# Designing a minibinder against a YybH family protein

The target was a YybH family protein from uncultured Shewanella sp.

Target sequence: MIKKIVGLCLFFFSFLTYAVPTDEILSVLEKQETAWNKGDITAYMEGYWHNEQLRFVSEGEFQFGWQNMLNAYQANDVDKSALGQLSFVVDEIKMLNNDAAVVTGNWSIIRTKDNPKGVFTLLMERKNDVWVITQDHSSSGKS

Starting binder sequence: SEEEAKEVLKEAEELLKILKKNMKNPKAREMYNAIKFLLHFAKVHPENKEAIAEKLRKIIEEYEEQ

The two are predicted to dock like this:
């Protein structure tokens, strides 16, 4: 009787652990799309690790800091229509372990001036039971 | 003005060089990272140069007040 109960608990624990991470990771990116498309840059930034060691790599430069990124975006006018419509297409989610993943895909924006696009590689980590982007390596193509 | 913004961006570039020599100091590292991000953003988005220069001016003033 006791051995059956222990076996059942271990079985459920294993299934719950495997079922959760990729859906949560995708949800972070979907929330970022929604926030950007509403012009809500603060909500968009919630997908990123709120820490000074947050890393961005774009246009051949290392950049650091959650607050620094928010400040740079807030230096733009807050005209929601000027941001355009952001779309992500995820190509792969590679789980490194239960708390870390590499996510690759492409991004695109449709806006009045142009339609910029590019690719990304993200390191995502689970911190305090929340998945966040800790490193964002993005490139742009010319449209 | 655009000329004033260019002057601030140049001052920020020089301050970066000074701060880079002191990266073990946490406050210097924070300031270095903030300036570097804003200068990069000004390069990528030149239409925002004046707004970015205003944020940089505040950081430069903070450095000079220590």
């Amino acid at each position: 009787m006791i051995k059956k109960i222990v076996g059942l608990c271990l079985f459920f624990f294993s299934f719950l652990t495997y079922a959760v991470p990729t859906d949560e990771i995708l949800s972070v990116l979907e929330k970022q799309e929604t926030a950007w498309n509403k012009g809500d840059i603060t909500a968009y930034m919630e997908g990123y690790w709120h820490n000074e060691q947050l890393r961005f790599v774009s246009e051949g430069e290392f950049q650091f800091g959650w607050q620094n990124m928010l400040n740079a975006y807030q230096a733009n006018d807050v005209d929601k229509s000027a941001l355009g419509q952001l779309s992500f297409v995820v190509d792969e989610i590679k789980m490194l372990n239960n708390d870390a993943a590499v996510v690759t895909g492409n991004w695109s924006i449709i806006r009045t001036k142009d339609n910029p696009k590019g690719v990304f590689t993200l390191l995502m980590e689970r911190k305090n039971d929340v998945w966040v982007i800790t490193q964002d390596h993005s490139s742009s193509g010319k449209s | 003005s655009e000329e004033e913004a260019k002057e601030v961006l140049k001052e920020a570039e020089e301050l970066l060089k000074i701060l880079k020599k002191n990266m073990k100091n946490p406050k210097a590292r924070e300031m270095y990272n903030a300036i570097k991000f804003l200068l990069h953003f000004a390069k990528v988005h030149p239409e925002n140069k004046e707004a970015i220069a205003e944020k940089l001016r505040k950081i430069i003033e903070e450095y000079e007040e220590q």

All structures and effects on binding are a prediction model's estimates, presumably sensible but never measured.

## 1. F37L+N48F

The variant F37L+N48F ranked worse than the starting design, which remained the reference, the best design so far. Binder F37, in helix 2, had nestled among target F56, Q63, F64, N68, M69 and A72, while binder N48, in helix 3, had hydrogen-bonded to target N76. The variant could not be placed reliably. Losing either the ring or the hydrogen bond may have been responsible.

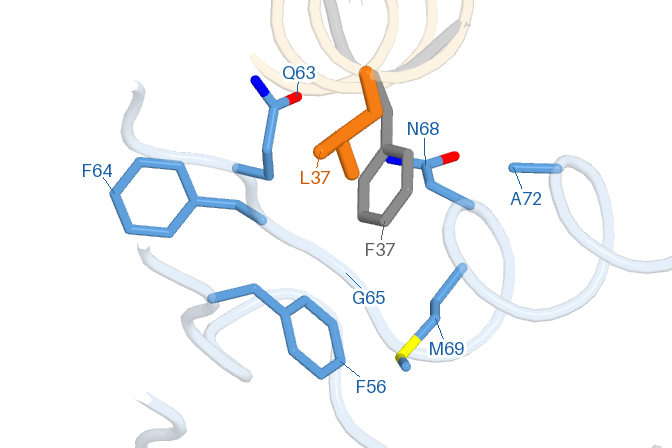
F37L overlaid on the reference pose, with the old side chain gray, the new one orange and target residues, including F56, F64 and M69, blue. In every panel, a dashed line is a polar contact in that particular model; the discussion ignores those that don't recur across predictions.

## 2. A34L+F41Y

Predicted affinity fell with A34L+F41Y. In the binder's helix 2, A34 had only grazed target N68, and F41 had rested against target A72, Y73 and N76. Both changes added bulk, and tyrosine brought a hydroxyl that is costly to bury without a partner. With no dependable pose, neither could be singled out.

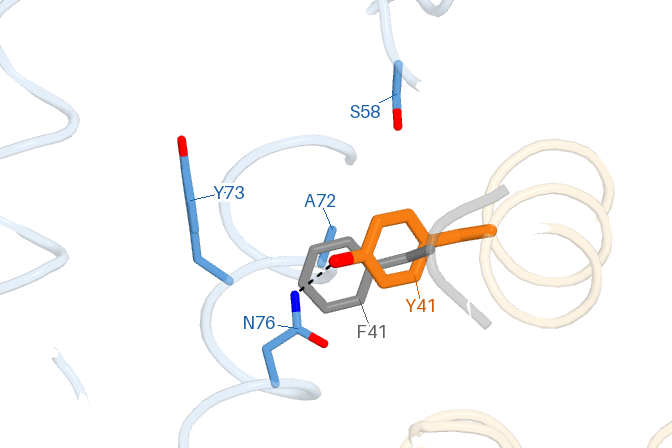
F41Y beside target S58, A72, Y73 and N76.

## 3. H45D

H45D, a change in a binder loop, ranked worse. The histidine had made no consistent contact with the target, and the variant's placement was uncertain, so the contacts did not explain the result.

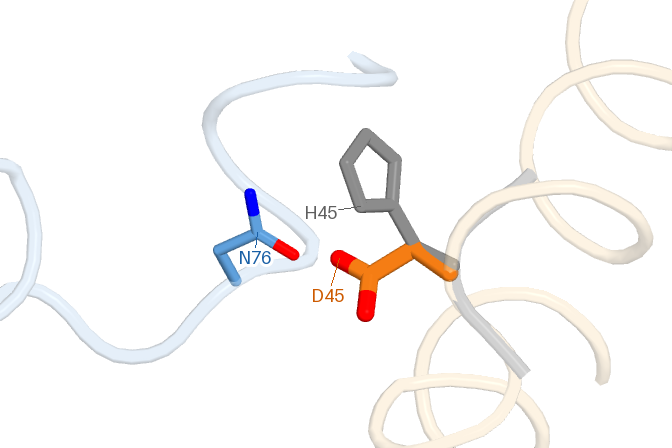
H45D overlaid on the reference pose, near target N76.

## 4. H40F

With H40F, predicted affinity rose, and the variant became the reference. In helix 2, binder H40 had lain against target E59, E61 and Q63. Phenylalanine kept E59 and Q63 and reached the target's strand residues F56 and S58, suggesting that a nonpolar ring suited this partly aromatic patch. Elsewhere, binder E47 gained a salt bridge to target K113, and binder F37 lost contact with target A72.

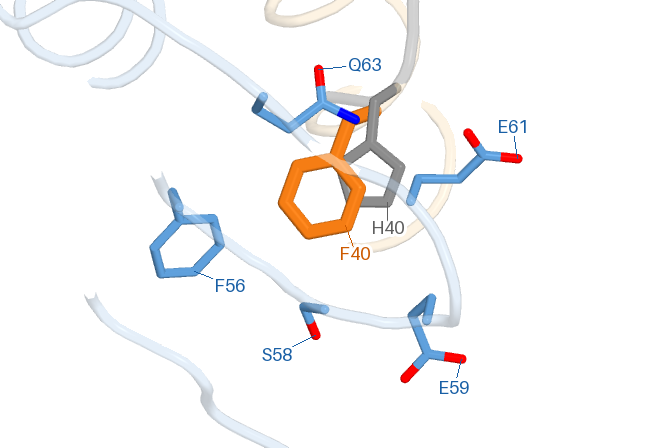
H40F among target F56, S58, E59, E61 and Q63.

## 5. K36Y+F41Y+K55R

The combination K36Y+F41Y+K55R ranked far worse. Binder K36, in helix 2, had formed a salt bridge with target E61 and a hydrogen bond to the backbone of target F62. Binder F41 had covered target A72 and Y73, and binder K55, in helix 3, had met target N71 and A75. Tyrosine could not supply lysine's charge, a plausible cost, but no trustworthy pose emerged to separate the changes.

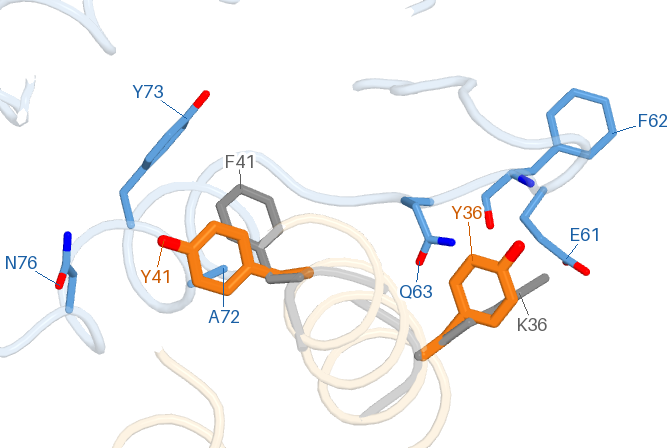
K36Y+F41Y overlaid on the reference pose, with target E61, F62, A72 and Y73.

## 6. A51G

A51G raised predicted affinity and was carried forward. The alanine in binder helix 3 had pressed against target A75, which glycine merely brushed. No new contact accounted for the gain. Glycine usually destabilizes a helix, but removing the methyl group may have eased a tight fit.

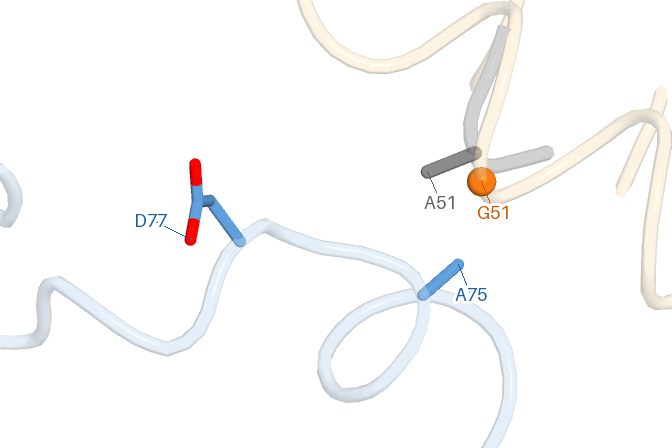
A51G next to target A75 and D77.

## 7. L38V

The L38V variant ranked worse. Both side chains contacted target A72 from binder helix 2, and binder N48 even gained a hydrogen bond to the backbone of target A75. The contacts therefore left the loss unexplained, although valine's shorter reach and lower preference for helices may have mattered.

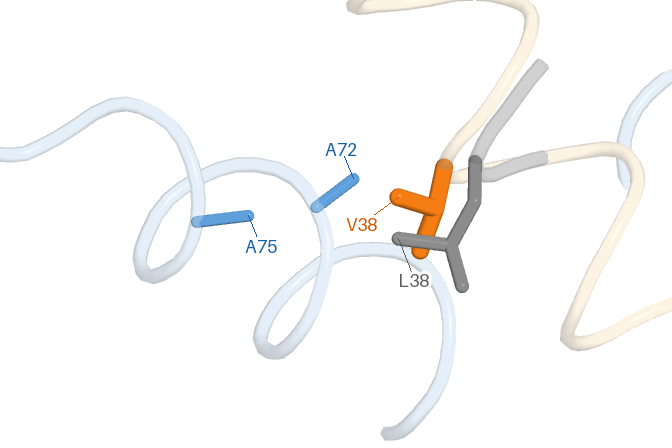
L38V with target A72 and A75.

## 8. F40G+G51A+I52V

Predicted affinity fell steeply for F40G+G51A+I52V. Glycine removed the binder ring that had spanned target F56, S58, E59 and Q63, and the binding arrangement became uncertain. That removal was a likely cause, but G51A also undid an earlier gain, and I52V shortened a helix 3 side chain that had leaned on target A75.

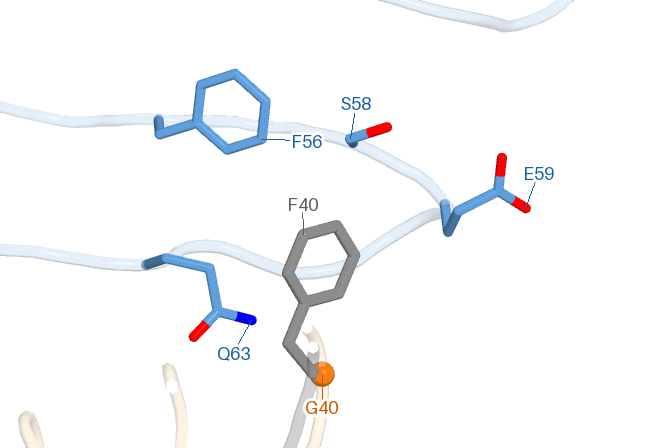
F40G overlaid on the reference pose, with target F56, S58, E59 and Q63.

## 9. F40Y+F41Y+N48K

F40Y+F41Y+N48K ranked far worse than the reference. It added hydroxyls to neighbouring binder rings that had faced target F56 and Y73, respectively, and replaced the amide bonded to target N76 with a long, charged side chain. The rings may have needed to stay nonpolar, though the complex was too uncertain to show this.

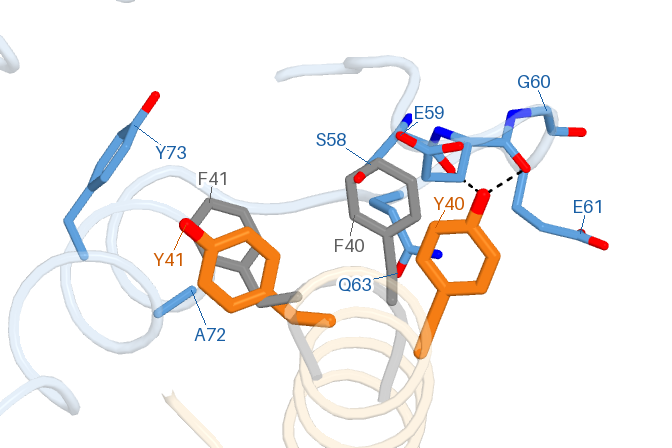
F40Y+F41Y near target S58, E59, Q63, A72 and Y73.

## 10. F37I+F41L

A large fall in predicted affinity followed F37I+F41L. The binder's two rings had together contacted target F56, F64, M69 and Y73, among others, and their replacements yielded no credible pose. Since isoleucine and leucine are also hydrophobic, size or a flat aromatic face probably mattered at one or both positions.

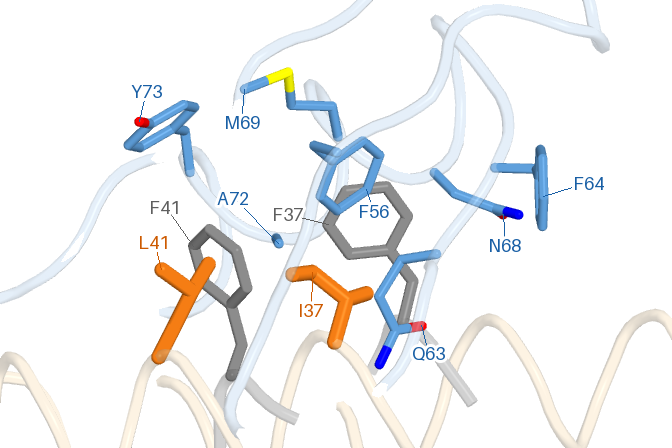
F37I+F41L with target F56, F64, M69, A72 and Y73.

## 11. A34Y

On its own, A34Y ranked far worse. Binder A34 had made only light contact with target N68, and the variant had no well-defined placement. Together with the earlier variant containing A34L, this suggested that the position had little room for a large side chain.

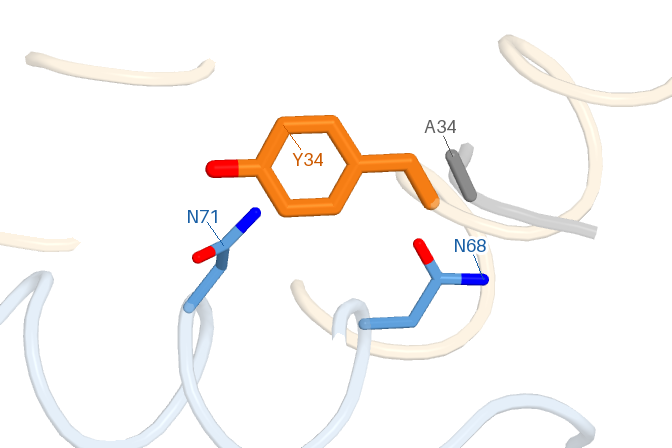
A34Y beside target N68 and N71.

## 12. N33Y+N48Y

N33Y+N48Y ranked better and became the reference. In helix 2, binder Y33 lay against target F64, as asparagine had. Binder Y48 gave up the hydrogen bond to target N76 but spread across target Y73, A75 and N76, and binder E47 gained a salt bridge to target R111. Broader aromatic packing probably outweighed the lost bond, though neither tyrosine was tested alone.

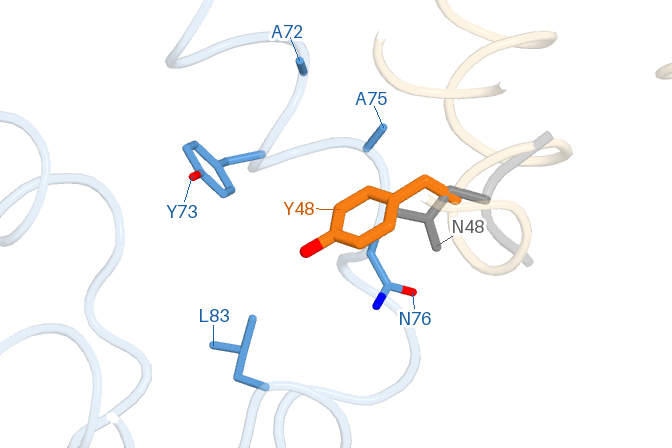
N48Y among target A72, Y73, A75, N76 and L83.

## 13. Y33R+Y48F

Predicted affinity fell sharply with Y33R+Y48F. Arginine replaced the binder ring beside target F64 with a flexible, charged group, while phenylalanine removed the hydroxyl from the ring beside target Y73, A75 and N76. Either could have hurt, and the variant's contacts could not be assigned reliably.

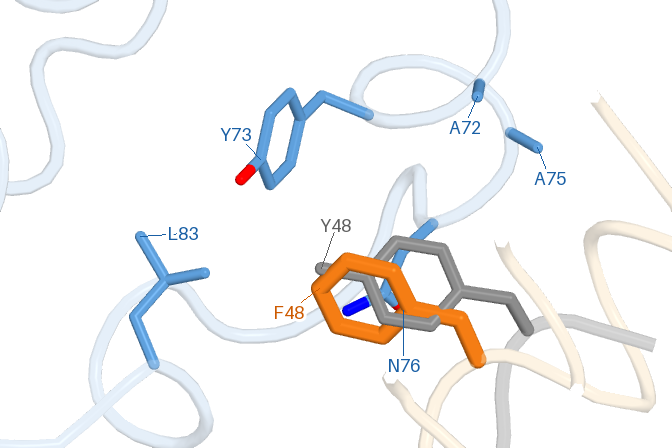
Y48F with target A72, Y73, A75, N76 and L83.

## 14. K55L

The single change K55L ranked far worse. Binder K55 had stretched along target N71, Q74 and A75, whereas leucine missed Q74. Binder I52 gained contact with target A72, but binder F40 lost target F56. Lysine's length and charged tip may have suited this polar stretch of helix, and the distant loss hinted that the binder had shifted.

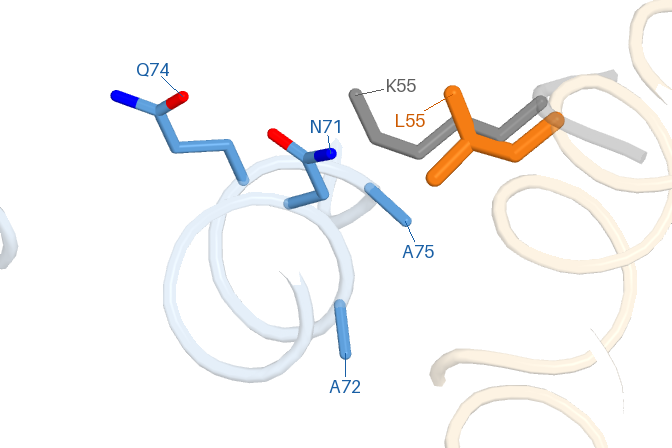
K55L near target N71, A72, Q74 and A75.

## 15. V44F+I52V

Predicted affinity rose with V44F+I52V, making it the reference. In helix 2, binder F44 settled against target E59, which valine had scarcely reached. Binder position 52 only skimmed target A75 before and after, and binder K36 lost its salt bridge to target E61. The added packing may have helped, but neither change was isolated.

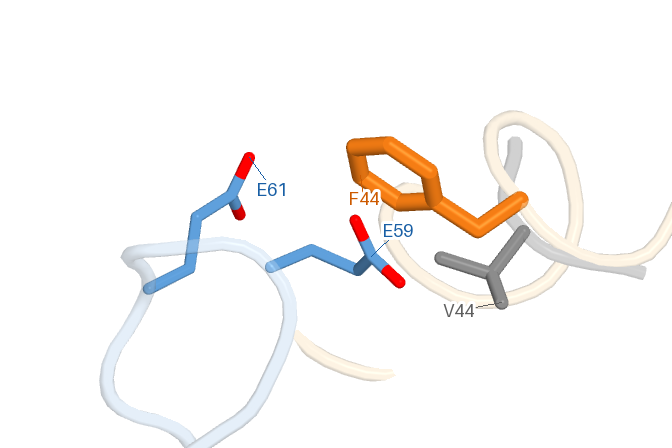
V44F beside target E59 and E61.

## 16. F44V+H45D+E47G

F44V+H45D+E47G ranked better and was kept. Binder D45 took over the salt bridge to target R111 from binder E47, whose replacement in helix 3 only grazed target N76 and K113. Restoring binder V44 gave up most contact with target E59, while binder K36 regained its bridge to target E61.

H45D alone had ranked worse. Aspartate may have been useful only once the nearby negative charge of binder E47 was gone, although other positions had also changed by then.

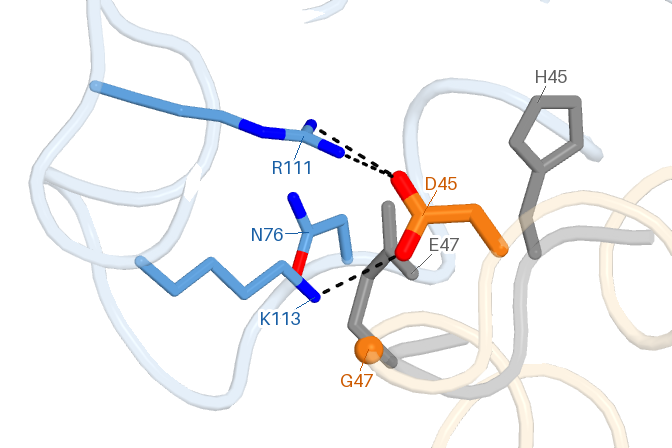
H45D+E47G with target N76, R111 and K113.

## The best design and what the predictions favored

Variant 16 was the best overall and ranked far better than the start, with a confidently predicted interface. It carried N33Y+H40F+H45D+E47G+N48Y+A51G+I52V.

Final binder sequence: SEEEAKEVLKEAEELLKILKKNMKNPKAREMYYAIKFLLFFAKVDPGYKEGVAEKLRKIIEEYEEQ

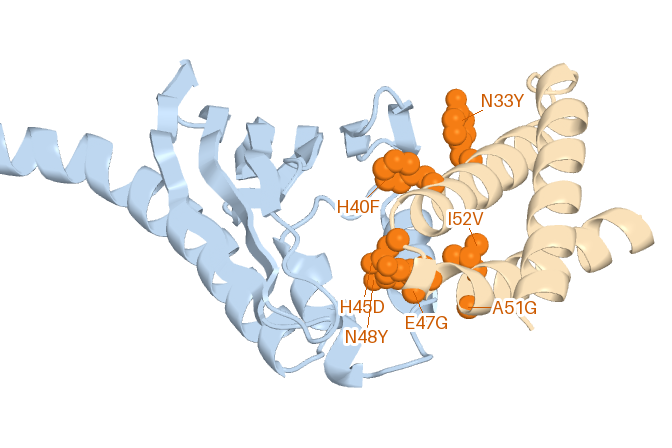
The whole final complex, with the target pale blue, the binder pale orange and side chains that differ from the start as orange spheres.

The predictions favored an aromatic core on binder helix 2: F37 against target F56, F64 and M69, F40 against the target's F56, S58, E59 and Q63, and F41 against target A72 and Y73. Of these binder positions, only 40 was tested alone. Binder Y33 and Y48, favored as a pair, extended the packing over target F64 and target Y73, A75 and N76.

Around that core, the favored binder had K36 opposite target E61, D45 opposite target R111 in the company of binder G47, and a long K55 along target N71, Q74 and A75. Leucine was preferred to valine at binder position 38, and small residues suited binder positions 34 and 51, facing the target's helix.

The predictions argued against a bulky residue at binder position 34 and leucine at 55. Variants that shrank the core phenylalanines or added hydroxyls to them also ranked worse, although each carried several changes at once.